# Side-chain replacements in a nanobody against an Acidobacteriota nucleotidyltransferase domain

A surface that mixes hydrocarbon with charge poses a chemical problem: a binder must cover the nonpolar side chains without stripping water from charged groups and leaving them unpaired. The site considered here, on a nucleotidyltransferase domain-containing protein from an Acidobacteriota bacterium, is such a surface. The binder is a nanobody (VHH).

Target sequence: MKKNAKEIQSLCRQIVENFNPQKIILFGSHAYGKPNEDSDVDLLVIMPFEGDNAYKGVEILLSLKTKIPLDLLVRTSEQVGARIEMEDFFMREIMEQGKVLYESDNARMG

Starting nanobody: QVQLQESGGGLVQPGGSLRLSCAASGSISSINVMGWYRQTPGNQRELVATIFTDGKAYYADSLKGRFTISRENAENTVYLQMNSLKPEDTAIYYCKYLGFERGGGPNSYWGQGTQVTVSS

Here is the predicted structure of the unmutated complex.
Amino acid sequence: MKKNAKEIQSLCRQIVENFNPQKIILFGSHAYGKPNEDSDVDLLVIMPFEGDNAYKGVEILLSLKTKIPLDLLVRTSEQVGARIEMEDFFMREIMEQGKVLYESDNARMG
Amino acid sequence: QVQLQESGGGLVQPGGSLRLSCAASGSISSINVMGWYRQTPGNQRELVATIFTDGKAYYADSLKGRFTISRENAENTVYLQMNSLKPEDTAIYYCKYLGFERGGGPNSYWGQGTQVTVSS
């Protein structure tokens, strides 16, 4: 419990320091489910980037040091918006029930 | 969807070696990460090693160079060579796949695990 919370904070700090994302959201069992010993930590990183989601995802993963299971999704804010407009249940659930771990000041906190 | 098949576990004496294999099949992403985690009773799964499709590998610091991960992309198979095995390496070893795809839901999968037992 507390050790996973500390590791999640560490992952969040590493991502913020190296990539300056707009938002990081914890989703899945650690956010709105009932995590067990086998549960992955699920993070959505929202940030501007160009190119394939997979290449940006690999870049972020290579920068992280962690001993716990981690699932990482990377999306631009436009990609998230498009999925919400299409009523994508998966993305809607993340945005409505996920736990925001970080939101940048550059998003004009207002 | 992705299916993972682990093999290579078993019983070995201290100081021995084992080679684990994990073959992935199904809808495999061109860019993915595969690797191994291990779990002992009462503890969370911990990272052992991961390897990206481009060959970049990452290892848990505690392994001190005793384990080597490699992959064969043509068959979407990763291998974990475990040398100089110690009783504390006894665990269930799980293969994990993480694919990087545009859109959609989570793209990760776990294998069923293979038991490694190091005992005299």

All structures are computed, and every outcome is an assessment of a modelled interface, not a measurement. Residues are numbered sequentially along each chain, not by an antibody scheme. Each mutant is built on and compared with the reference, the best design up to that point. The first reference is the starting nanobody, which has no reliably predicted position on the target.

## The three CDR loops

The mutant V33→W/F52→W/G105→E, with one replacement in each CDR, comes out behind in the prediction. It adds two bulky indoles and a negative charge. Neither it nor the reference docks with confidence, so contacts cannot explain the difference.

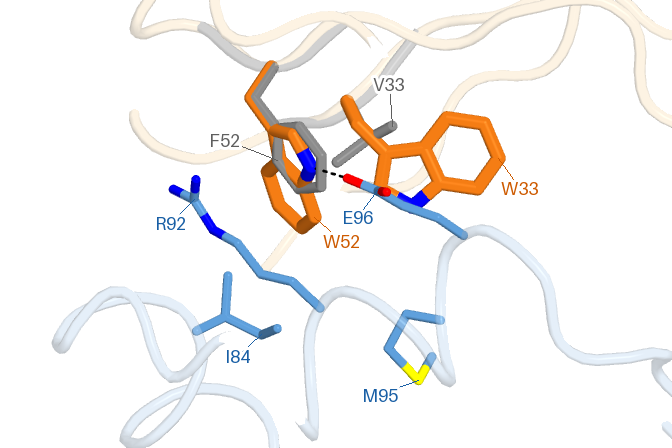
Binder F52→W and V33→W near target I84, R92, M95 and E96, with the old binder laid onto the new pose, old side chains in gray, new ones in orange and target residues in blue. The close-ups each come from a single predicted structure, whose polar contacts are dashed; the text counts only contacts that most of the models share.

F100→Y/G103→Q/S108→Y, confined to CDR3, also falls behind. The loop gains polar groups and bulk, but the binder's placement remains uncertain, and no single replacement can be blamed.

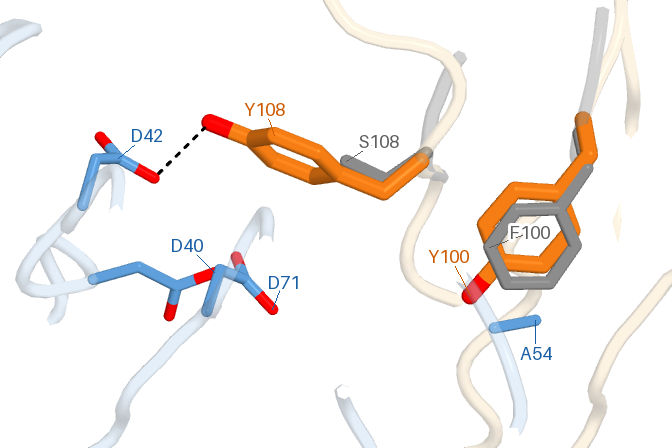
Binder F100→Y and S108→Y near target D40, D42, A54 and D71, with the old binder laid onto the new pose.

With F52→M in CDR2, the mutant comes out far ahead in the prediction. A defined complex now appears, in which binder M52 rests against V58 and L62 of a target helix. A flexible, nonpolar methionine plausibly suits these aliphatic neighbors, although the lack of an earlier pose leaves the size of the gain unexplained. This mutant becomes the reference.

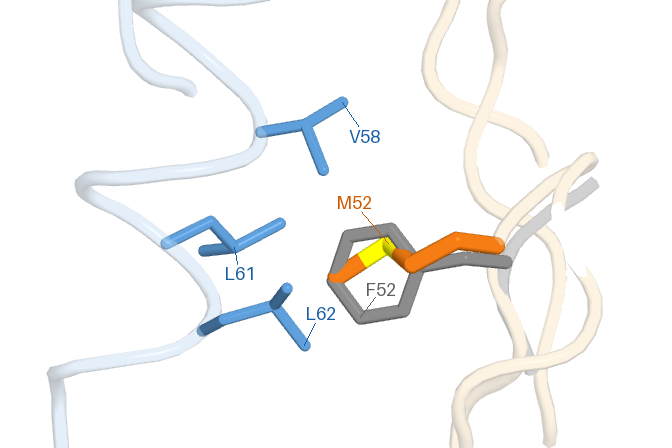
Binder F52→M with target V58, L61 and L62.

## CDR3 and CDR2 along the target's strand and helix

L98→M in CDR3 puts the design behind the reference. Binder L98 lies against D71 on a target strand, whereas methionine only grazes target L70, D71 and L72. Binder M52 also trades target L62 for Y55. The branched leucine may fill this space better than a slender, unbranched chain.

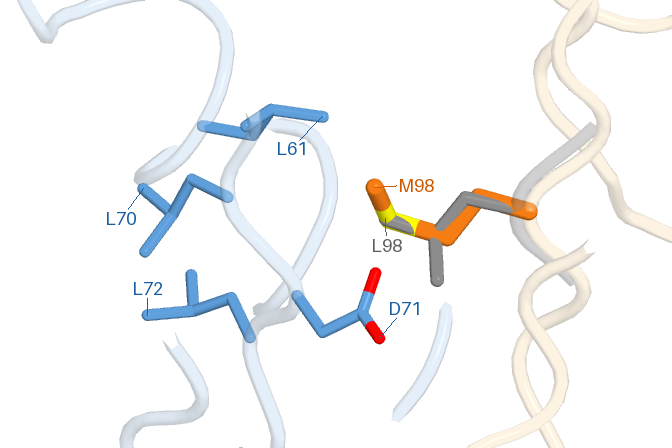
Binder L98→M with target L61, L70, D71 and L72.

At the same position, L98→R comes out far behind. Arginine could in principle pair with target D71, the leucine's neighbor, but the model no longer places the binder reliably. There are therefore no new contacts to interpret.

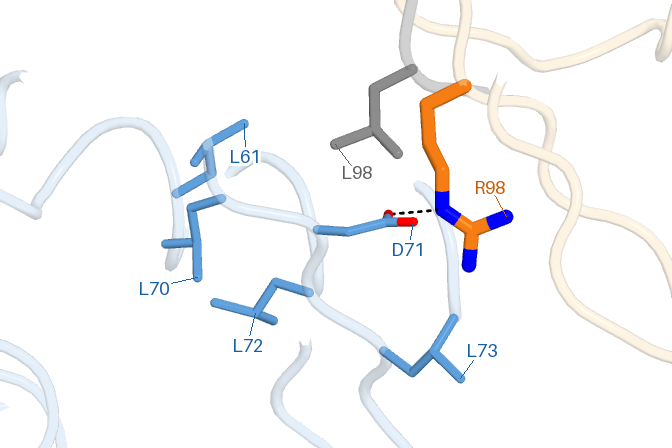
Binder L98→R with target L61 and L70 to L73.

M52→F/T53→S/G103→Y moves ahead in the prediction. The restored binder F52 keeps the methionine's contacts with target V58 and L62 and adds L61. In CDR3, glycine 103 only skims target R75 and R83, while tyrosine lies against R83, offering a flat ring to the long arginine side chain. Binder residue 53 makes no lasting contact as either threonine or serine.

The contributions cannot be separated, but methionine at 52 is evidently not required for a defined complex. All three replacements are carried into the new reference.

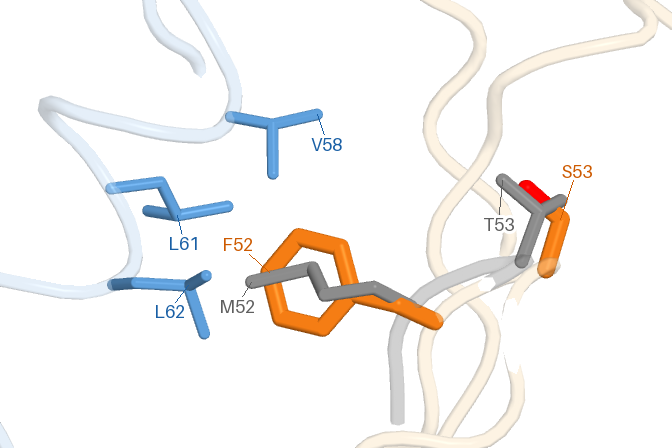
Binder M52→F and T53→S with target V58, L61 and L62.

The CDR3 replacement G105→P comes out ahead. The glycine makes only marginal contact with target L73 and F90, whereas the proline ring sits against F90. Proline supplies a nonpolar surface and restricts the backbone, which may help hold this glycine-rich loop in shape. The reference now includes P105.

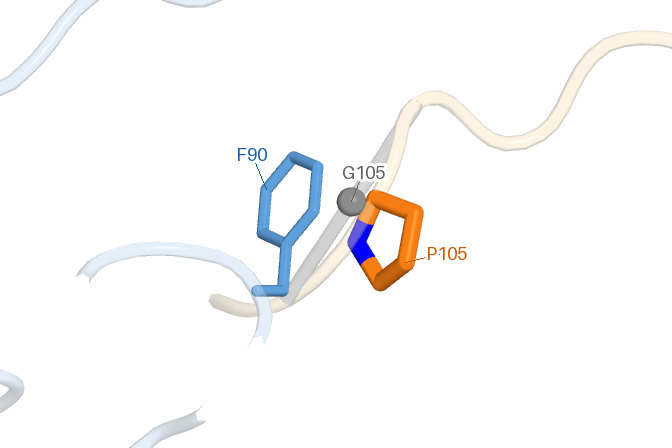
Binder G105→P with target F90.

## The near end of the target helix

I31→N in CDR1 leaves the mutant far behind in the prediction. Binder I31 covers target A54 and Y55, and asparagine retains only A54. Farther away, binder L47 loses both its side-chain contact and its backbone hydrogen bond with target K67, although binder Y58 reaches target L62. A polar amide appears to be a poor substitute for hydrocarbon here, and the distant changes suggest that the whole binder shifts.

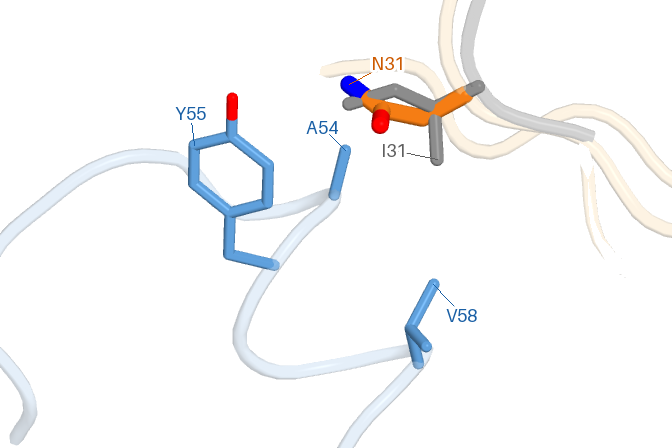
Binder I31→N with target A54, Y55 and V58.

F100→Y, this time alone, also comes out far behind. Binder F100 in CDR3 nestles against target A54, G57 and V58, where small residues let a ring approach the helix closely. Tyrosine keeps only A54. Binder P106 also parts from target D71 and L73, and binder L47 loses its side-chain contact with target K67. The added hydroxyl probably lacks room or a polar partner on this patch.

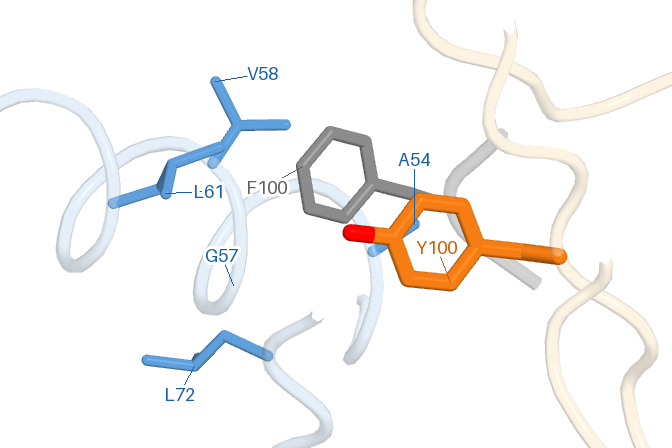
Binder F100→Y with target A54, G57, V58, L61 and L72.

For I31→F, the prediction is again far behind the reference. Like asparagine, phenylalanine touches target A54 but gives up Y55, and binder L47 no longer rests against target K67. Since a polar replacement and a larger nonpolar one both fare poorly, the compact, branched shape of isoleucine seems to matter as well as its hydrophobicity.

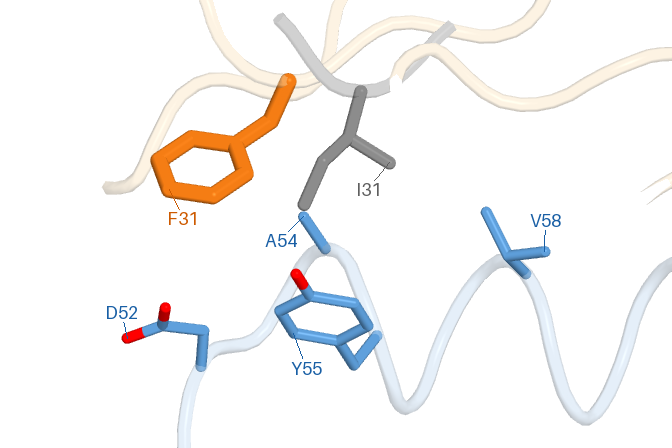
Binder I31→F with target D52, A54, Y55 and V58.

## The acidic patch and the surrounding interface

K96→R, at the base of CDR3, comes out behind. Binder K96 forms salt bridges with target D40 and D71 and donates a hydrogen bond to the backbone of target L70. Arginine preserves these and adds contact with target P69, while binder Y58 and R102 reach target L62 and D52, respectively.

However, binder L98 loses its contact with target D71, and binder W110 no longer lies against target D40. The larger guanidinium group may displace its neighbors, so that keeping the charge does not keep the fit.

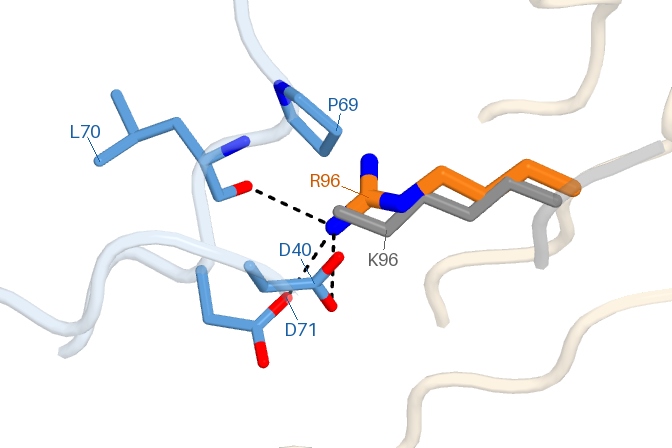
Binder K96→R with target D40, P69, L70 and D71.

The combination I31→N/V33→L/L98→M ends up behind in the prediction. Binder N31 again lacks the contact with target Y55, and binder residue 33 only brushes target L61 as either valine or leucine. Binder M98 touches target D71 and L61, and binder F100 and Y58 gain target L61 and L62, respectively. Binder F52, however, moves off L61 and L62 toward Y55 on the target helix. The setback is smaller than with I31→N alone, so the other replacements may partly compensate.

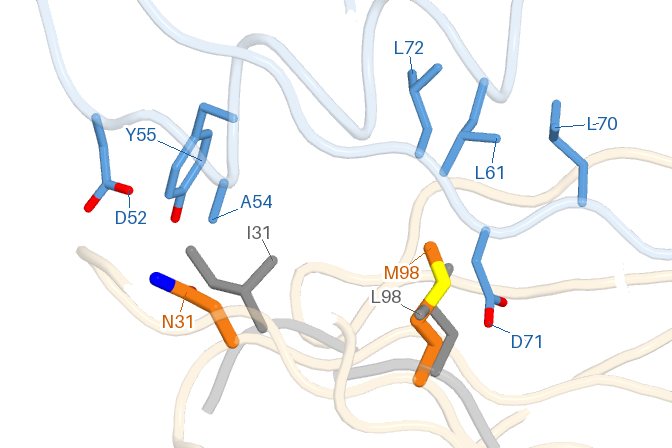
Binder L98→M and I31→N with target D52, A54, Y55, L61 and L70 to L72.

P106→Y in CDR3 comes out far behind. Binder P106 fits among target F27, D71, L73 and F90, and tyrosine keeps D71 and L73 but loses both aromatic partners. Binder I31 also loses target A54, and binder L98 loses target D71. A new backbone hydrogen bond from binder Y103 to target R83 does not make up for this. The hollow seems suited to a compact ring, and removing proline may also loosen the loop.

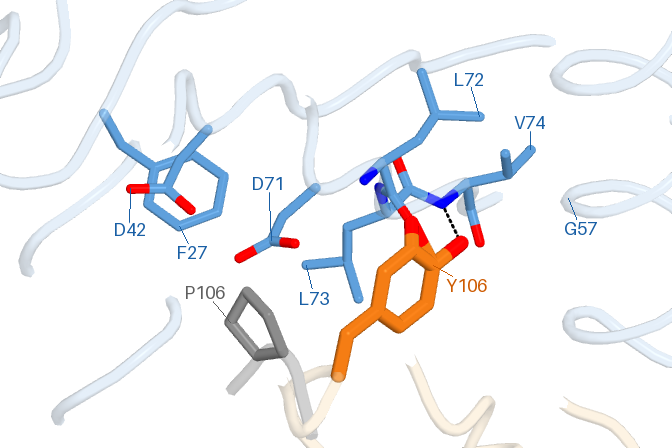
Binder P106→Y with target F27, D42, G57 and D71 to V74.

Y58→L/L98→M/F100→Y trails the reference in the prediction. In CDR2, binder residue 58 exchanges glancing contact with target L64, K65 and T66 for equally light contact with L61 and L62. Binder M98 stays against target D71, and binder Y100 holds target A54 and V58 but not G57. Tyrosine at 100 thus again covers less of the helix than phenylalanine, although this mutant suffers less than the one with F100→Y alone.

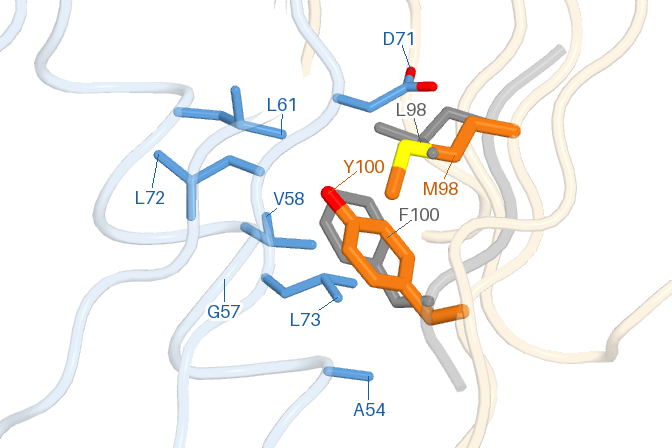
Binder F100→Y and L98→M with target A54, G57, V58, L61 and D71 to L73.

On the present reference, L98→R comes out behind. This time the complex remains defined. The arginine keeps the leucine's contact with target D71, forms a salt bridge to it and donates a hydrogen bond to the backbone of target L72. Meanwhile, binder K96 loses its hydrogen bond to target L70. A second cation may compete with the lysine for an already paired aspartate, which would explain why new polar contacts bring no net benefit.

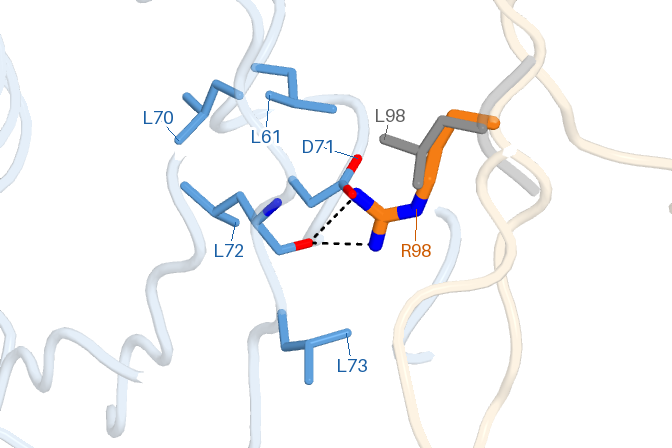
Binder L98→R with target L61 and L70 to L73.

With K96→Y, the design falls far behind in the prediction. Tyrosine hydrogen-bonds to target D71 and the L70 backbone and touches target P69, but it cannot form the lysine's salt bridges to D40 and D71. Binder P106 also loses target F27 and F90, and binder W110 no longer lies against target D40. Together with the milder effect of arginine, this suggests that position 96 needs positive charge first and a slim side chain second.

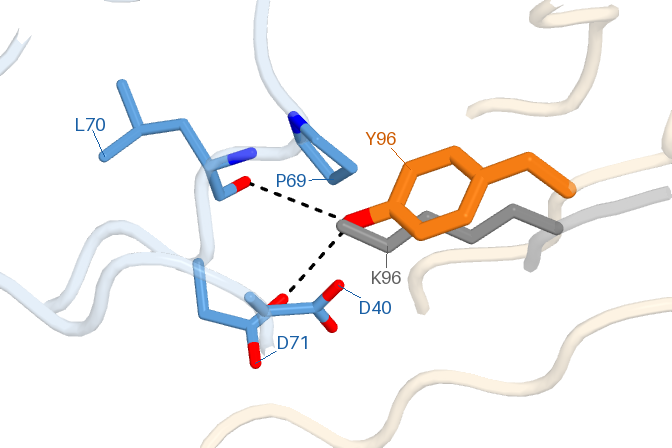
Binder K96→Y with target D40, P69, L70 and D71.

I31→N/V33→L/Y58→L comes out far behind. The new leucines both find partners, with binder L33 against target V58 and binder L58 against target L62. Yet binder N31 makes no persistent contact, binder F52 leaves target L61 and L62 for Y55, and binder L47 loses its side-chain contact with target K67. The new nonpolar contacts appear to come at the expense of established ones, although no replacement is isolated here.

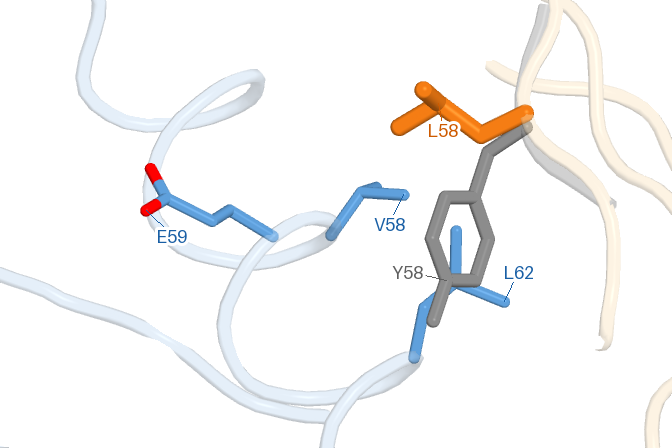
Binder Y58→L near target V58, E59 and L62, with the old binder laid onto the new pose.

## What the target wants from a binder

The best design overall is the reference established by G105→P. It differs from the starting nanobody by T53→S/G103→Y/G105→P and comes out far ahead of it in the prediction, with an interface modelled at moderate confidence.

Final nanobody: QVQLQESGGGLVQPGGSLRLSCAASGSISSINVMGWYRQTPGNQRELVATIFSDGKAYYADSLKGRFTISRENAENTVYLQMNSLKPEDTAIYYCKYLGFERYGPPNSYWGQGTQVTVSS

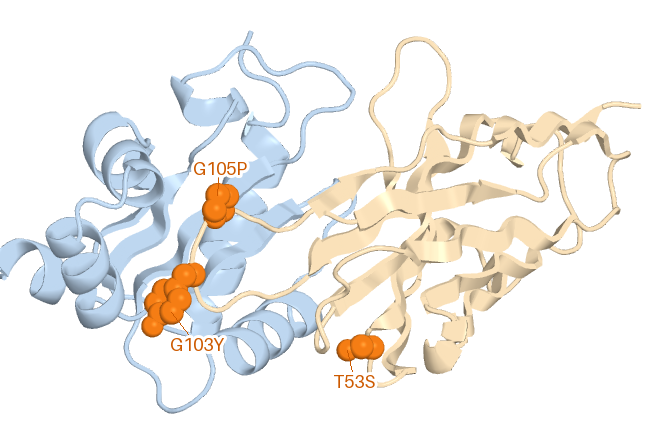
The whole final complex, with the target in pale blue, the binder in pale orange and the side chains that differ from the start as orange spheres.

Along the target helix from A54 to L62, the predictions favor closely fitted nonpolar side chains on the binder: a branched I31, F100 without a hydroxyl, and F52, where methionine is also accommodated. At target D40 and D71 they favor one lysine, binder K96, with a neutral L98 beside it. Around target F27, L73 and F90 they favor the compact rings of binder P105 and P106. Binder Y103 against target R83 fits this arrangement, although its benefit is never tested alone.

Other modelled contacts support these positions but are not probed individually. Binder S108 hydrogen-bonds to target D71, and the backbones of binder R102 and G104 bond to target N53 and R75. In the binder framework, Y37 meets target P69, Q44 bonds to N4, R45 pairs with D38, L47 holds K67, and W110 engages D40 and P69.

The predictions disfavor polar groups at binder positions 31 and 100, bulky aromatics at 31, 96 and 106, methionine at 98, and arginine at 96 or 98. At this site, an added contact is not expected to strengthen binding if it dislodges those already in place.